The target was an HTH LuxR-type domain-containing protein from Actinomycetes, possibly represented here by just one domain. The site on it was a mostly helical surface crossed by short loops, with charged side chains lying beside small and hydrophobic ones.

Target sequence: MRPRHHDPLARLTPREREVLESMAQGLTNQAIAAALTVSERAVEKHIGNIFTKLDLPPSDTHHRRVSAVLRLKG

The starting binder was an antibody Fv: VH: EVQLLESGGGLVQPGGSLRLSCAASGFTFSSSVMSWVRQAPGKGLEWVSAINYDSGSTYYADSVKGRFTISRDNSKNTLYLQMNSLRAEDTAVYYCAKIRVVHPAFDFWGQGTLVTVSS VL: DIQMTQSPSSLSASVGDRVTITCRASQSVSNLLNWYQQKPGKAPKLLIYAASRLQSGVPSRFSGSGSGTDFTLTISSLQPEDFATYYCQQGLDRSKTFGQGTKVEIK

Backbone model:
Amino acid sequence: MRPRHHDPLARLTPREREVLESMAQGLTNQAIAAALTVSERAVEKHIGNIFTKLDLPPSDTHHRRVSAVLRLKG
Amino acid sequence: EVQLLESGGGLVQPGGSLRLSCAASGFTFSSSVMSWVRQAPGKGLEWVSAINYDSGSTYYADSVKGRFTISRDNSKNTLYLQMNSLRAEDTAVYYCAKIRVVHPAFDFWGQGTLVTVSS
Amino acid sequence: DIQMTQSPSSLSASVGDRVTITCRASQSVSNLLNWYQQKPGKAPKLLIYAASRLQSGVPSRFSGSGSGTDFTLTISSLQPEDFATYYCQQGLDRSKTFGQGTKVEIK
Repeated sequence: MRPRHHDPLARLTPREREVLESMAQGLTNQAIAAALTVSERAVEKHIGNIFTKLDLPPSDTHHRRVSAVLRLKG
Repeated sequence: EVQLLESGGGLVQPGGSLRLSCAASGFTFSSSVMSWVRQAPGKGLEWVSAINYDSGSTYYADSVKGRFTISRDNSKNTLYLQMNSLRAEDTAVYYCAKIRVVHPAFDFWGQGTLVTVSS
Repeated sequence: DIQMTQSPSSLSASVGDRVTITCRASQSVSNLLNWYQQKPGKAPKLLIYAASRLQSGVPSRFSGSGSGTDFTLTISSLQPEDFATYYCQQGLDRSKTFGQGTKVEIK
């Protein structure tokens, strides 16, 4: 099945998609950094970019990390 | 095509020093995570060190911390490993390896340079 | 460190045989498992990454499967150029631990 042309996940770079998939596997930022051989700061930057690209602003009612994972599964 | 070429190996006494170099081509070196992996004669592969592409953050196996220093010169597309206080157990073929951007694995390897630490 | 144990340590096979090599991790590594081929006097070559994805240029007779702690590399029809030592490697933590290797020899 072909992906949708306006799939919001299509805006993610390959590295950002990899980070989001790792989040969905339940890996911590420390574990993601270890797997990718980068600093935790680099992982945090990728996660921030994911939130921006998925239009997930800070929220008092929803955890952005969980929302991002639900977008990947959903 | 990606190419990695190690040099600087040789015979050295315990307590001595060597500097390994790895000349890289065929990819954007300055945006790549680079690593050293070694293999003692007849033994398995052992990760030694890595350096990322941002501010030069470095990571070391416990067996080499404080004795080995990884560095890079992006203007020369060259990776280095300074090895000090060498021990017999450091005897190995040392490989320069590139880490994949997506799904981390050592996707390209040099042919290796032999380091022998012997009295 | 996460320990990786391969089975068997060596095997003998004939051209055309189906060959299966297993790798067990001491704890879950998710799908962060890679397979390498190494011929005598040469550097390792990446075959499989992310447990089951084929590296560019690797023949389709190679396949990988598994997740968590148990992984398998399969060669569907062994060719003369496939006689080598095969290593699994976990990519989850910084130690990037390799298995001890499996030598595939001519029967």

All structures and binding effects described here came from computer prediction, not from laboratory measurement. Binder residues carry HC or LC for the heavy or light chain, unlabelled residues belong to the target, and numbering runs sequentially along each chain. A script chose each round's mutations and applied them to the incumbent, the best design so far.

At the start, HC Val33, HC Tyr59 and HC Ile99 surrounded Thr37. In CDR-H3, HC Val102 lay against Pro14, HC His103 hydrogen-bonded to Glu18, and HC Pro104 rested on Ala35 and Leu36. LC Ser30 hydrogen-bonded to Gln25, while LC Leu92, LC Arg94 and LC Lys96 bonded to the backbone at Ala34, Ala35 and Val38.

When HC V33E + HC R100S + LC D93V was applied in round 1, predicted binding weakened sharply. The variant could not be placed reliably on the target. HC Arg100 had made no steady contact and LC Asp93 had only grazed Ala34, but HC Val33 had packed on Thr37. A carboxylate may have been costly in that sheltered spot, though the other mutations could also have been responsible.

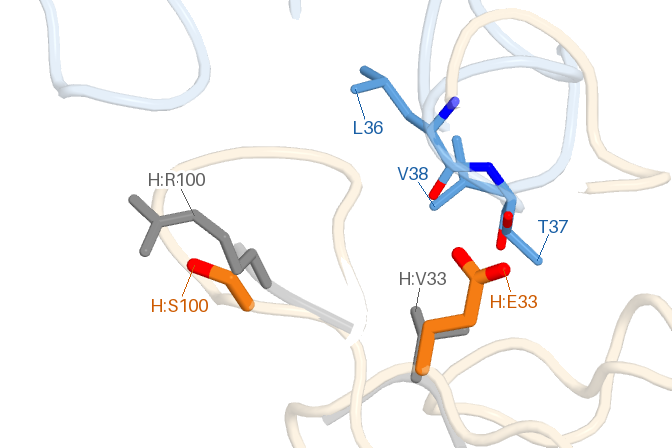
HC V33E + HC R100S laid onto the earlier pose near Leu36, Thr37 and Val38, with old side chains gray, new ones orange and target residues blue. The close-ups each come from a single predicted structure, whose polar contacts are dashed; the description keeps to bonds found in a majority of the models.

In round 2, HC N52L + HC V101P + LC L32Y + LC K96R was expected to leave binding about as it was. HC Leu52 packed on Thr37 and Val38, and LC Tyr32 reached Ser22 with a hydrogen bond while covering Leu27 and Ala35, all closer contact than their predecessors had made. HC Pro101 stayed on the fringe. Meanwhile, LC Arg96 lacked the lysine's bond to the Ala35 backbone, and HC Pro104 also let go of Ala35. Gains and losses may have cancelled, and the starting design stayed.

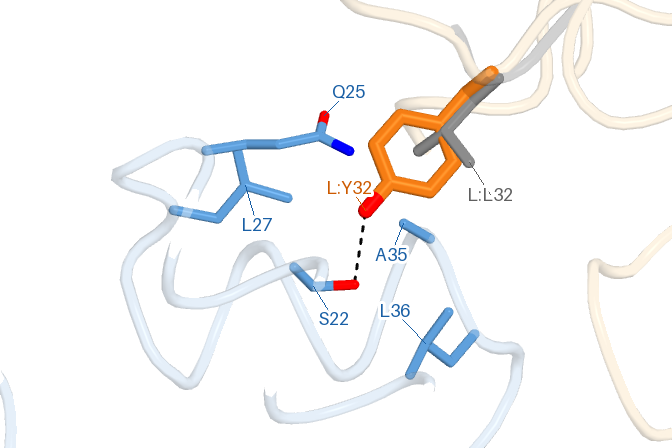
LC L32Y with Ser22, Gln25, Leu27 and Ala35.

Round 3's variant, LC L32Y alone, was predicted to bind less tightly than the incumbent. Replacing a leucine that just brushed Leu27 and Ala35 left no dependable pose. The tyrosine's attractive contacts in round 2 had apparently relied on its companion mutations.

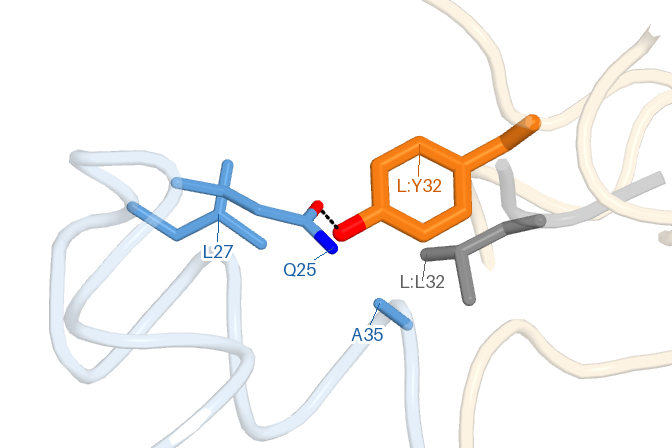
LC L32Y near Gln25, Leu27 and Ala35.

Introduced in round 4, HC Y53R + HC D54L + HC V101Y + LC L92F severely impaired predicted binding. The three heavy-chain residues had been peripheral, whereas LC Leu92 had packed on Leu27 and shared a backbone hydrogen bond with Ala35. With no credible complex to inspect, the damage could not be traced to one mutation.

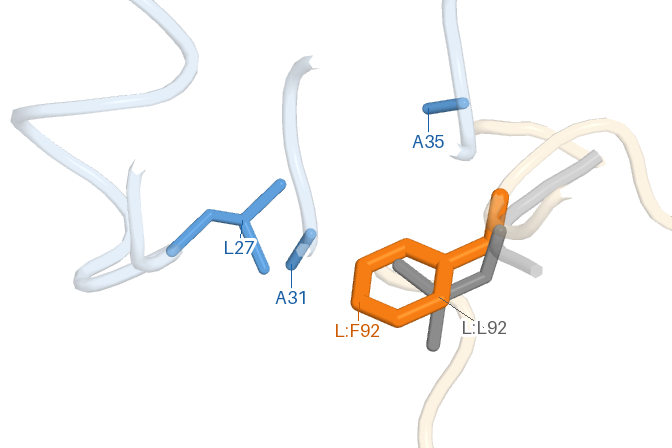
LC L92F laid onto the earlier pose beside Leu27, Ala31 and Ala35.

With HC V101F applied in round 5, modelled binding strengthened greatly. The valine had hardly reached Arg15, but the phenylalanine packed against Arg15, Glu18, Val19 and Leu36. Its broad ring probably filled a hollow formed by hydrophobic side chains and the carbon stems of charged ones. That evidently outweighed losing the contacts of HC Pro104 with Ala35 and LC Ser30 with Gln25. This variant became the incumbent.

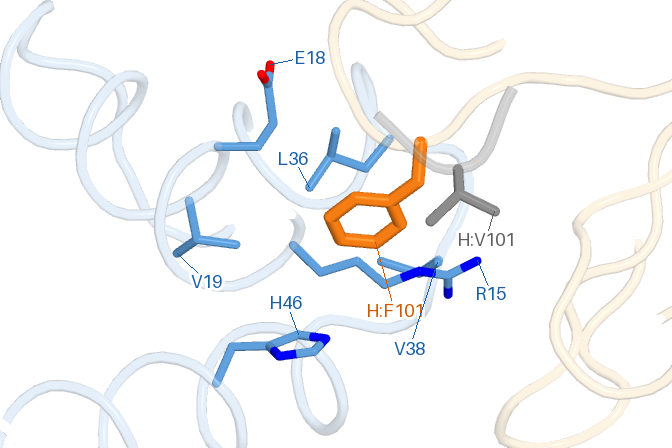
HC V101F among Arg15, Glu18, Val19 and Leu36.

Round 6 brought HC Y53H + HC F101L + HC P104T, which was expected to weaken binding drastically. In the incumbent, HC Tyr53 now hydrogen-bonded to Arg15 and packed on it and Val38, HC Phe101 filled its hollow, and HC Pro104 sat on Leu36. Shrinking both aromatics while freeing the proline's constrained backbone plausibly undermined the whole patch, and no reliable pose emerged.

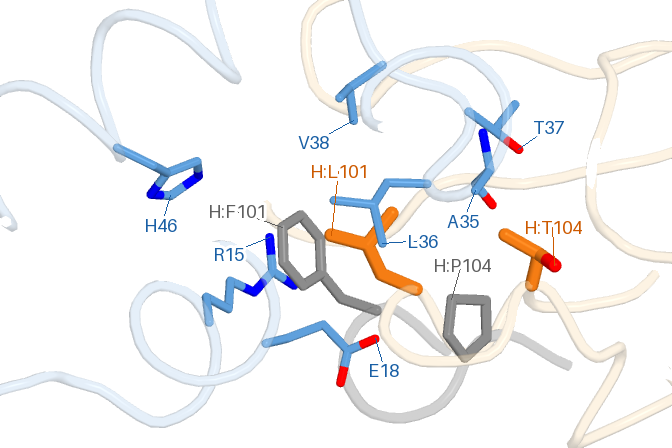
HC F101L + HC P104T laid onto the earlier pose near Arg15, Glu18 and Leu36.

The round 7 variant, LC S30G + LC G91L + LC L92F, was predicted to bind more tightly than the incumbent, and it took over. The contacts explained little of this. LC Gly30 gave up a faint touch on Gln25, LC Leu91 only skimmed Ala34 and Ala35, and LC Phe92 traded the backbone bond with Ala35 for loose contact around Leu27. HC Pro104 slipped off Leu36. LC Lys96 did gain a hydrogen bond to Thr37, so the bulkier CDR-L3 may have helped by settling differently.

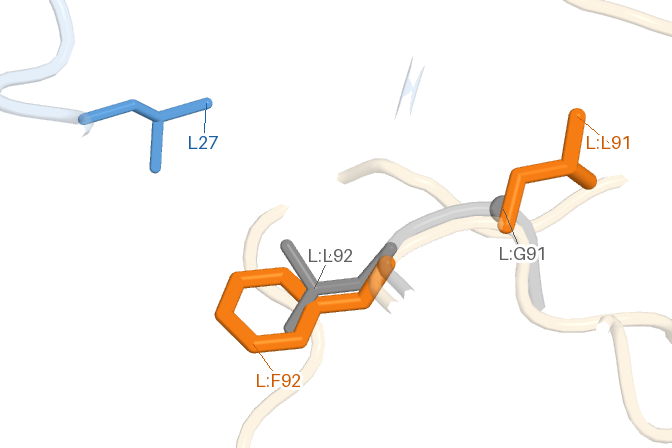
LC L92F + LC G91L near Leu27.

When introduced in round 8, HC S55F had no clear effect on predicted binding. The serine had grazed Ser39, and the ring instead lay against Arg41. Nearby, HC Tyr53 and HC Tyr59 gained hydrogen bonds to His46 and the Val38 backbone, while LC Lys96 lost its bond to Ala35. Packing on a flexible arginine at the rim was probably worth little, and the mutation was dropped.

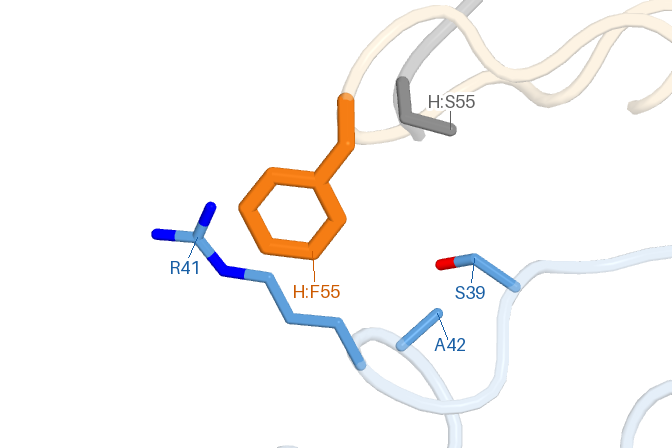
HC S55F beside Ser39, Arg41 and Ala42.

Once LC D93E was applied in round 9, computed binding strengthened, giving a new incumbent. The glutamate kept the aspartate's charge and, like it, scarcely touched Ala34. Elsewhere, HC Asp54 gained packing on Val38 and HC Ile99 eased away from Thr37. These small shifts did not clearly account for the improvement.

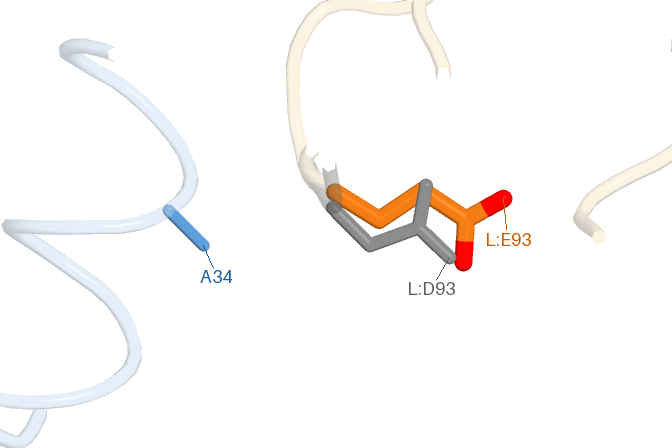
LC D93E next to Ala34.

In round 10, HC V33I + HC Y59N + HC I99T + LC F92M was expected to weaken binding heavily. HC Val33 and HC Tyr59 had packed on Thr37, with HC Ile99 close by, and LC Phe92 had lain loosely near Leu27. The variant found no convincing pose. Reshaping so much of Thr37's surroundings at once was a plausible cause.

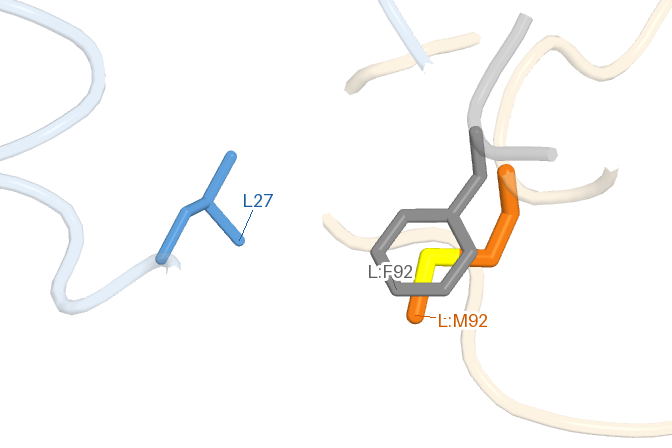
LC F92M laid onto the earlier pose near Leu27.

The HC V33S + HC H103K + LC L32V + LC R94Y variant of round 11 was predicted to bind more tightly than the incumbent and replaced it. HC Ser33 kept the valine's packing on Thr37 and added a hydrogen bond to its backbone. HC Lys103 retained the histidine's backbone bond to Glu18 and formed salt bridges with Glu18 and Glu21. LC Tyr94 preserved the arginine's bond to the Val38 backbone while spreading its packing from Ala34 to Ala33 and Thr37. LC Val32 remained marginal.

HC Tyr59 left Thr37 and LC Lys96 lost its Ala35 bond, but HC Asn52, HC Asp54 and HC Ile99 closed in on the Thr37–Ser39 loop. Several changes made chemical sense, and this round could not divide the credit.

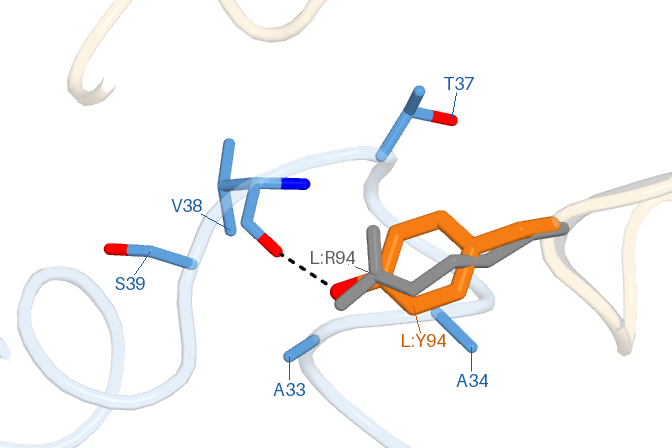
LC R94Y against Ala33, Ala34, Thr37 and Val38.

Introduced in round 12, HC P104W badly impaired predicted binding. The proline had been back on Leu36, whereas the tryptophan packed on Glu18 and Ala35. HC Phe101 picked up His46, but HC Val102 lost Arg15 and LC Phe92 lost Leu27. The large indole seemed to displace its neighbors, and removing the proline may also have loosened CDR-H3.

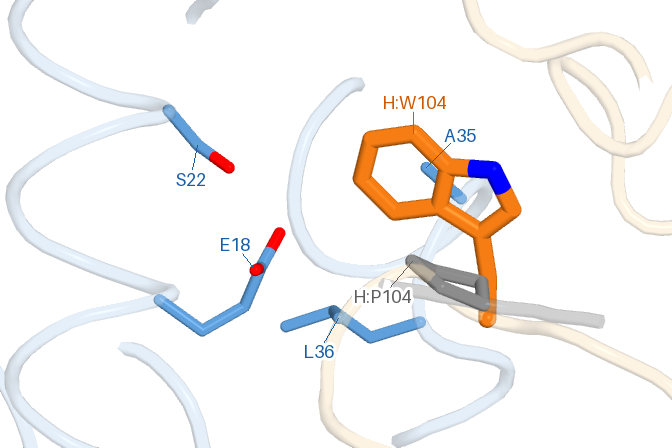
HC P104W with Glu18, Ser22, Ala35 and Leu36.

When HC Y53W + LC N31Q + LC K96R was applied in round 13, modelled binding fell steeply, leaving no trustworthy pose. LC Asn31 had only brushed Gln25, but HC Tyr53 had hydrogen-bonded to Arg15 and packed on Val38, and LC Lys96 had bonded to Thr37 and the Ala34 backbone. Tryptophan lacks tyrosine's hydroxyl, and arginine is bulkier than lysine. Either could have mattered, although LC K96R had been tolerated in round 2's different setting.

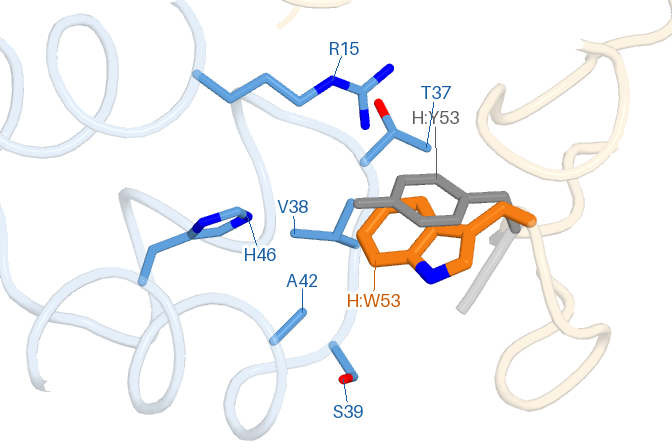
HC Y53W laid onto the earlier pose near Arg15, Val38 and His46.

Round 14's HC F101R + HC P104A + LC Y94D was expected to weaken binding greatly. It removed the ring in the hollow, the proline on Leu36 and the ring across Ala33, Ala34 and Thr37, and the complex could no longer be modelled with confidence. Charged replacements probably suited these largely nonpolar surfaces poorly, and HC Arg101 would have faced a like charge in Arg15.

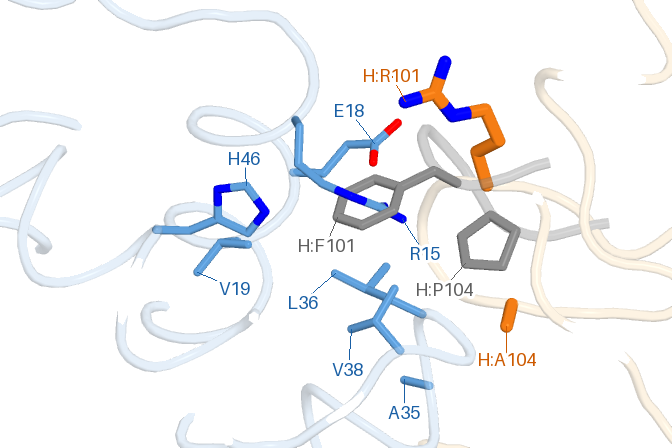
HC F101R + HC P104A near Arg15, Glu18, Val19 and Leu36.

The round 15 variant, HC S31A + HC Y53I + LC L91Y + LC Y94K, was predicted to bind far less tightly than the incumbent. It too lacked a reliable pose. HC Ser31 had bonded to Arg15 through its backbone, which alanine could in principle still do. Likelier problems were the loss of the well-engaged HC Tyr53 and LC Tyr94, or crowding from a ring where LC Leu91 had just skimmed Ala34 and Ala35.

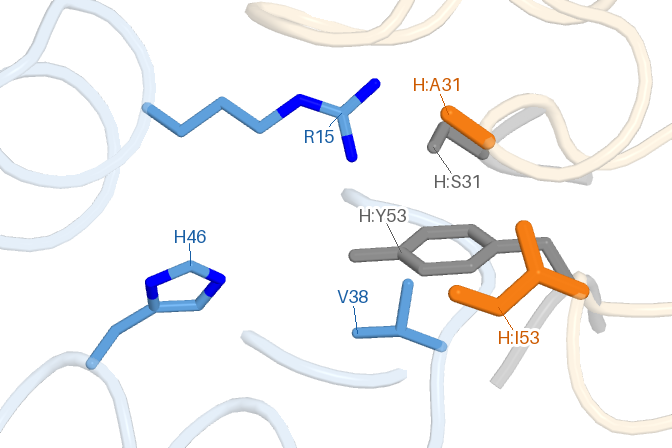
HC Y53I + HC S31A laid onto the earlier pose near Arg15, Val38 and His46.

When introduced in round 16, HC K103H impaired predicted binding. The backbone hydrogen bond to Glu18 survived, but the salt bridges to Glu18 and Glu21 disappeared. Histidine is shorter than lysine and mostly uncharged at neutral pH. This reversal isolated one part of round 11 and suggested that the lysine's charge and reach had contributed.

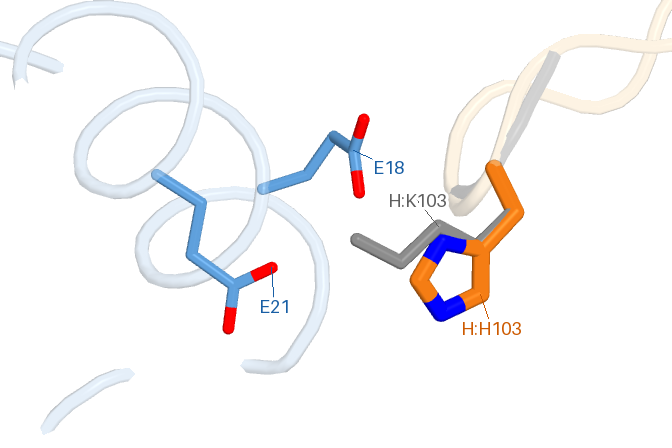
HC K103H facing Glu18 and Glu21.

With LC V32T applied in round 17, computed binding persisted essentially unchanged. The similarly shaped threonine grazed Ala35 just as valine had, although LC Phe92 lost its packing on Leu27. An added hydroxyl apparently mattered little at this edge, and the valine stayed.

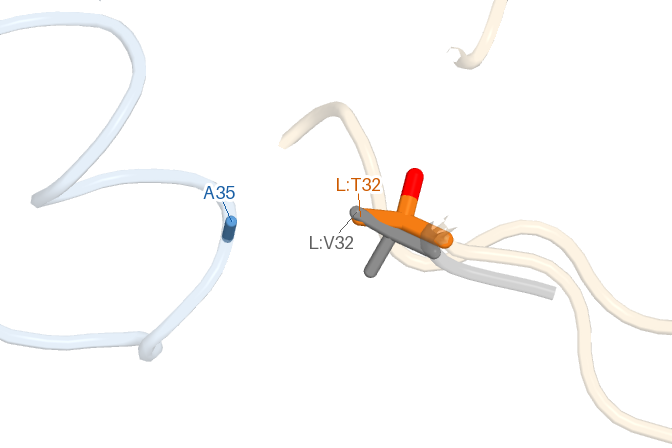
LC V32T near Ala35.

In round 18, HC S55M was expected to leave binding much as it was. Methionine packed on Ser39 and Arg41, where serine had only brushed Ser39, while HC Asp54 lost its packing on Val38. As in round 8, extra contact at this rim brought no evident benefit, and the serine was kept.

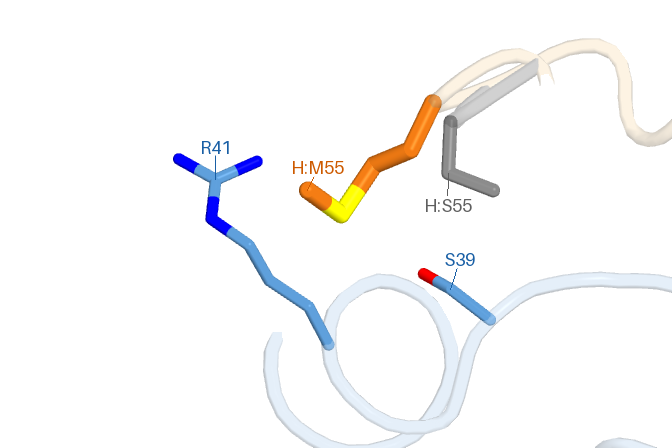
HC S55M beside Ser39 and Arg41.

The round 11 design therefore finished as the overall best, with a confidently modelled interface and far better predicted binding than the start. It carried HC V33S + HC V101F + HC H103K and LC S30G + LC L32V + LC G91L + LC L92F + LC D93E + LC R94Y.

Final sequence: VH: EVQLLESGGGLVQPGGSLRLSCAASGFTFSSSSMSWVRQAPGKGLEWVSAINYDSGSTYYADSVKGRFTISRDNSKNTLYLQMNSLRAEDTAVYYCAKIRFVKPAFDFWGQGTLVTVSS VL: DIQMTQSPSSLSASVGDRVTITCRASQSVGNVLNWYQQKPGKAPKLLIYAASRLQSGVPSRFSGSGSGTDFTLTISSLQPEDFATYYCQQLFEYSKTFGQGTKVEIK

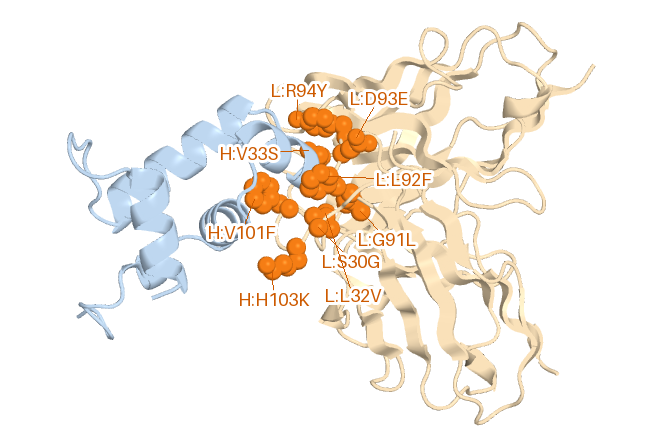
The final complex, with the target pale blue, the binder pale orange and side chains that differ from the start as orange spheres.

For this target, the predictions most clearly favored two CDR-H3 features: a phenylalanine at HC 101, packed among Arg15, Glu18, Val19, Leu36 and Val38, and a long, positive lysine at HC 103, paired with Glu18 and Glu21. They also preferred the compact proline at HC 104 to a bulky tryptophan, and glutamate to aspartate at LC 93, the latter for no obvious reason.

Around Ala33–Ser39, the favored design combined close packing with hydrogen bonds to exposed backbone, using a small serine at HC 33, aspartate at HC 54, tyrosine at LC 94 and lysine at LC 96. A tyrosine at HC 53 linked Arg15 and Val38. The evidence for these individual choices was weaker, since none was changed alone.

The predictions argued against replacing several well-engaged residues together, especially in combinations that removed the aromatics at HC 53, HC 101 or LC 94. They gave no reason to add bulk at the edges: larger side chains at HC 55 gained contacts without improving predicted binding, and a tyrosine introduced alone at LC 32 made it worse.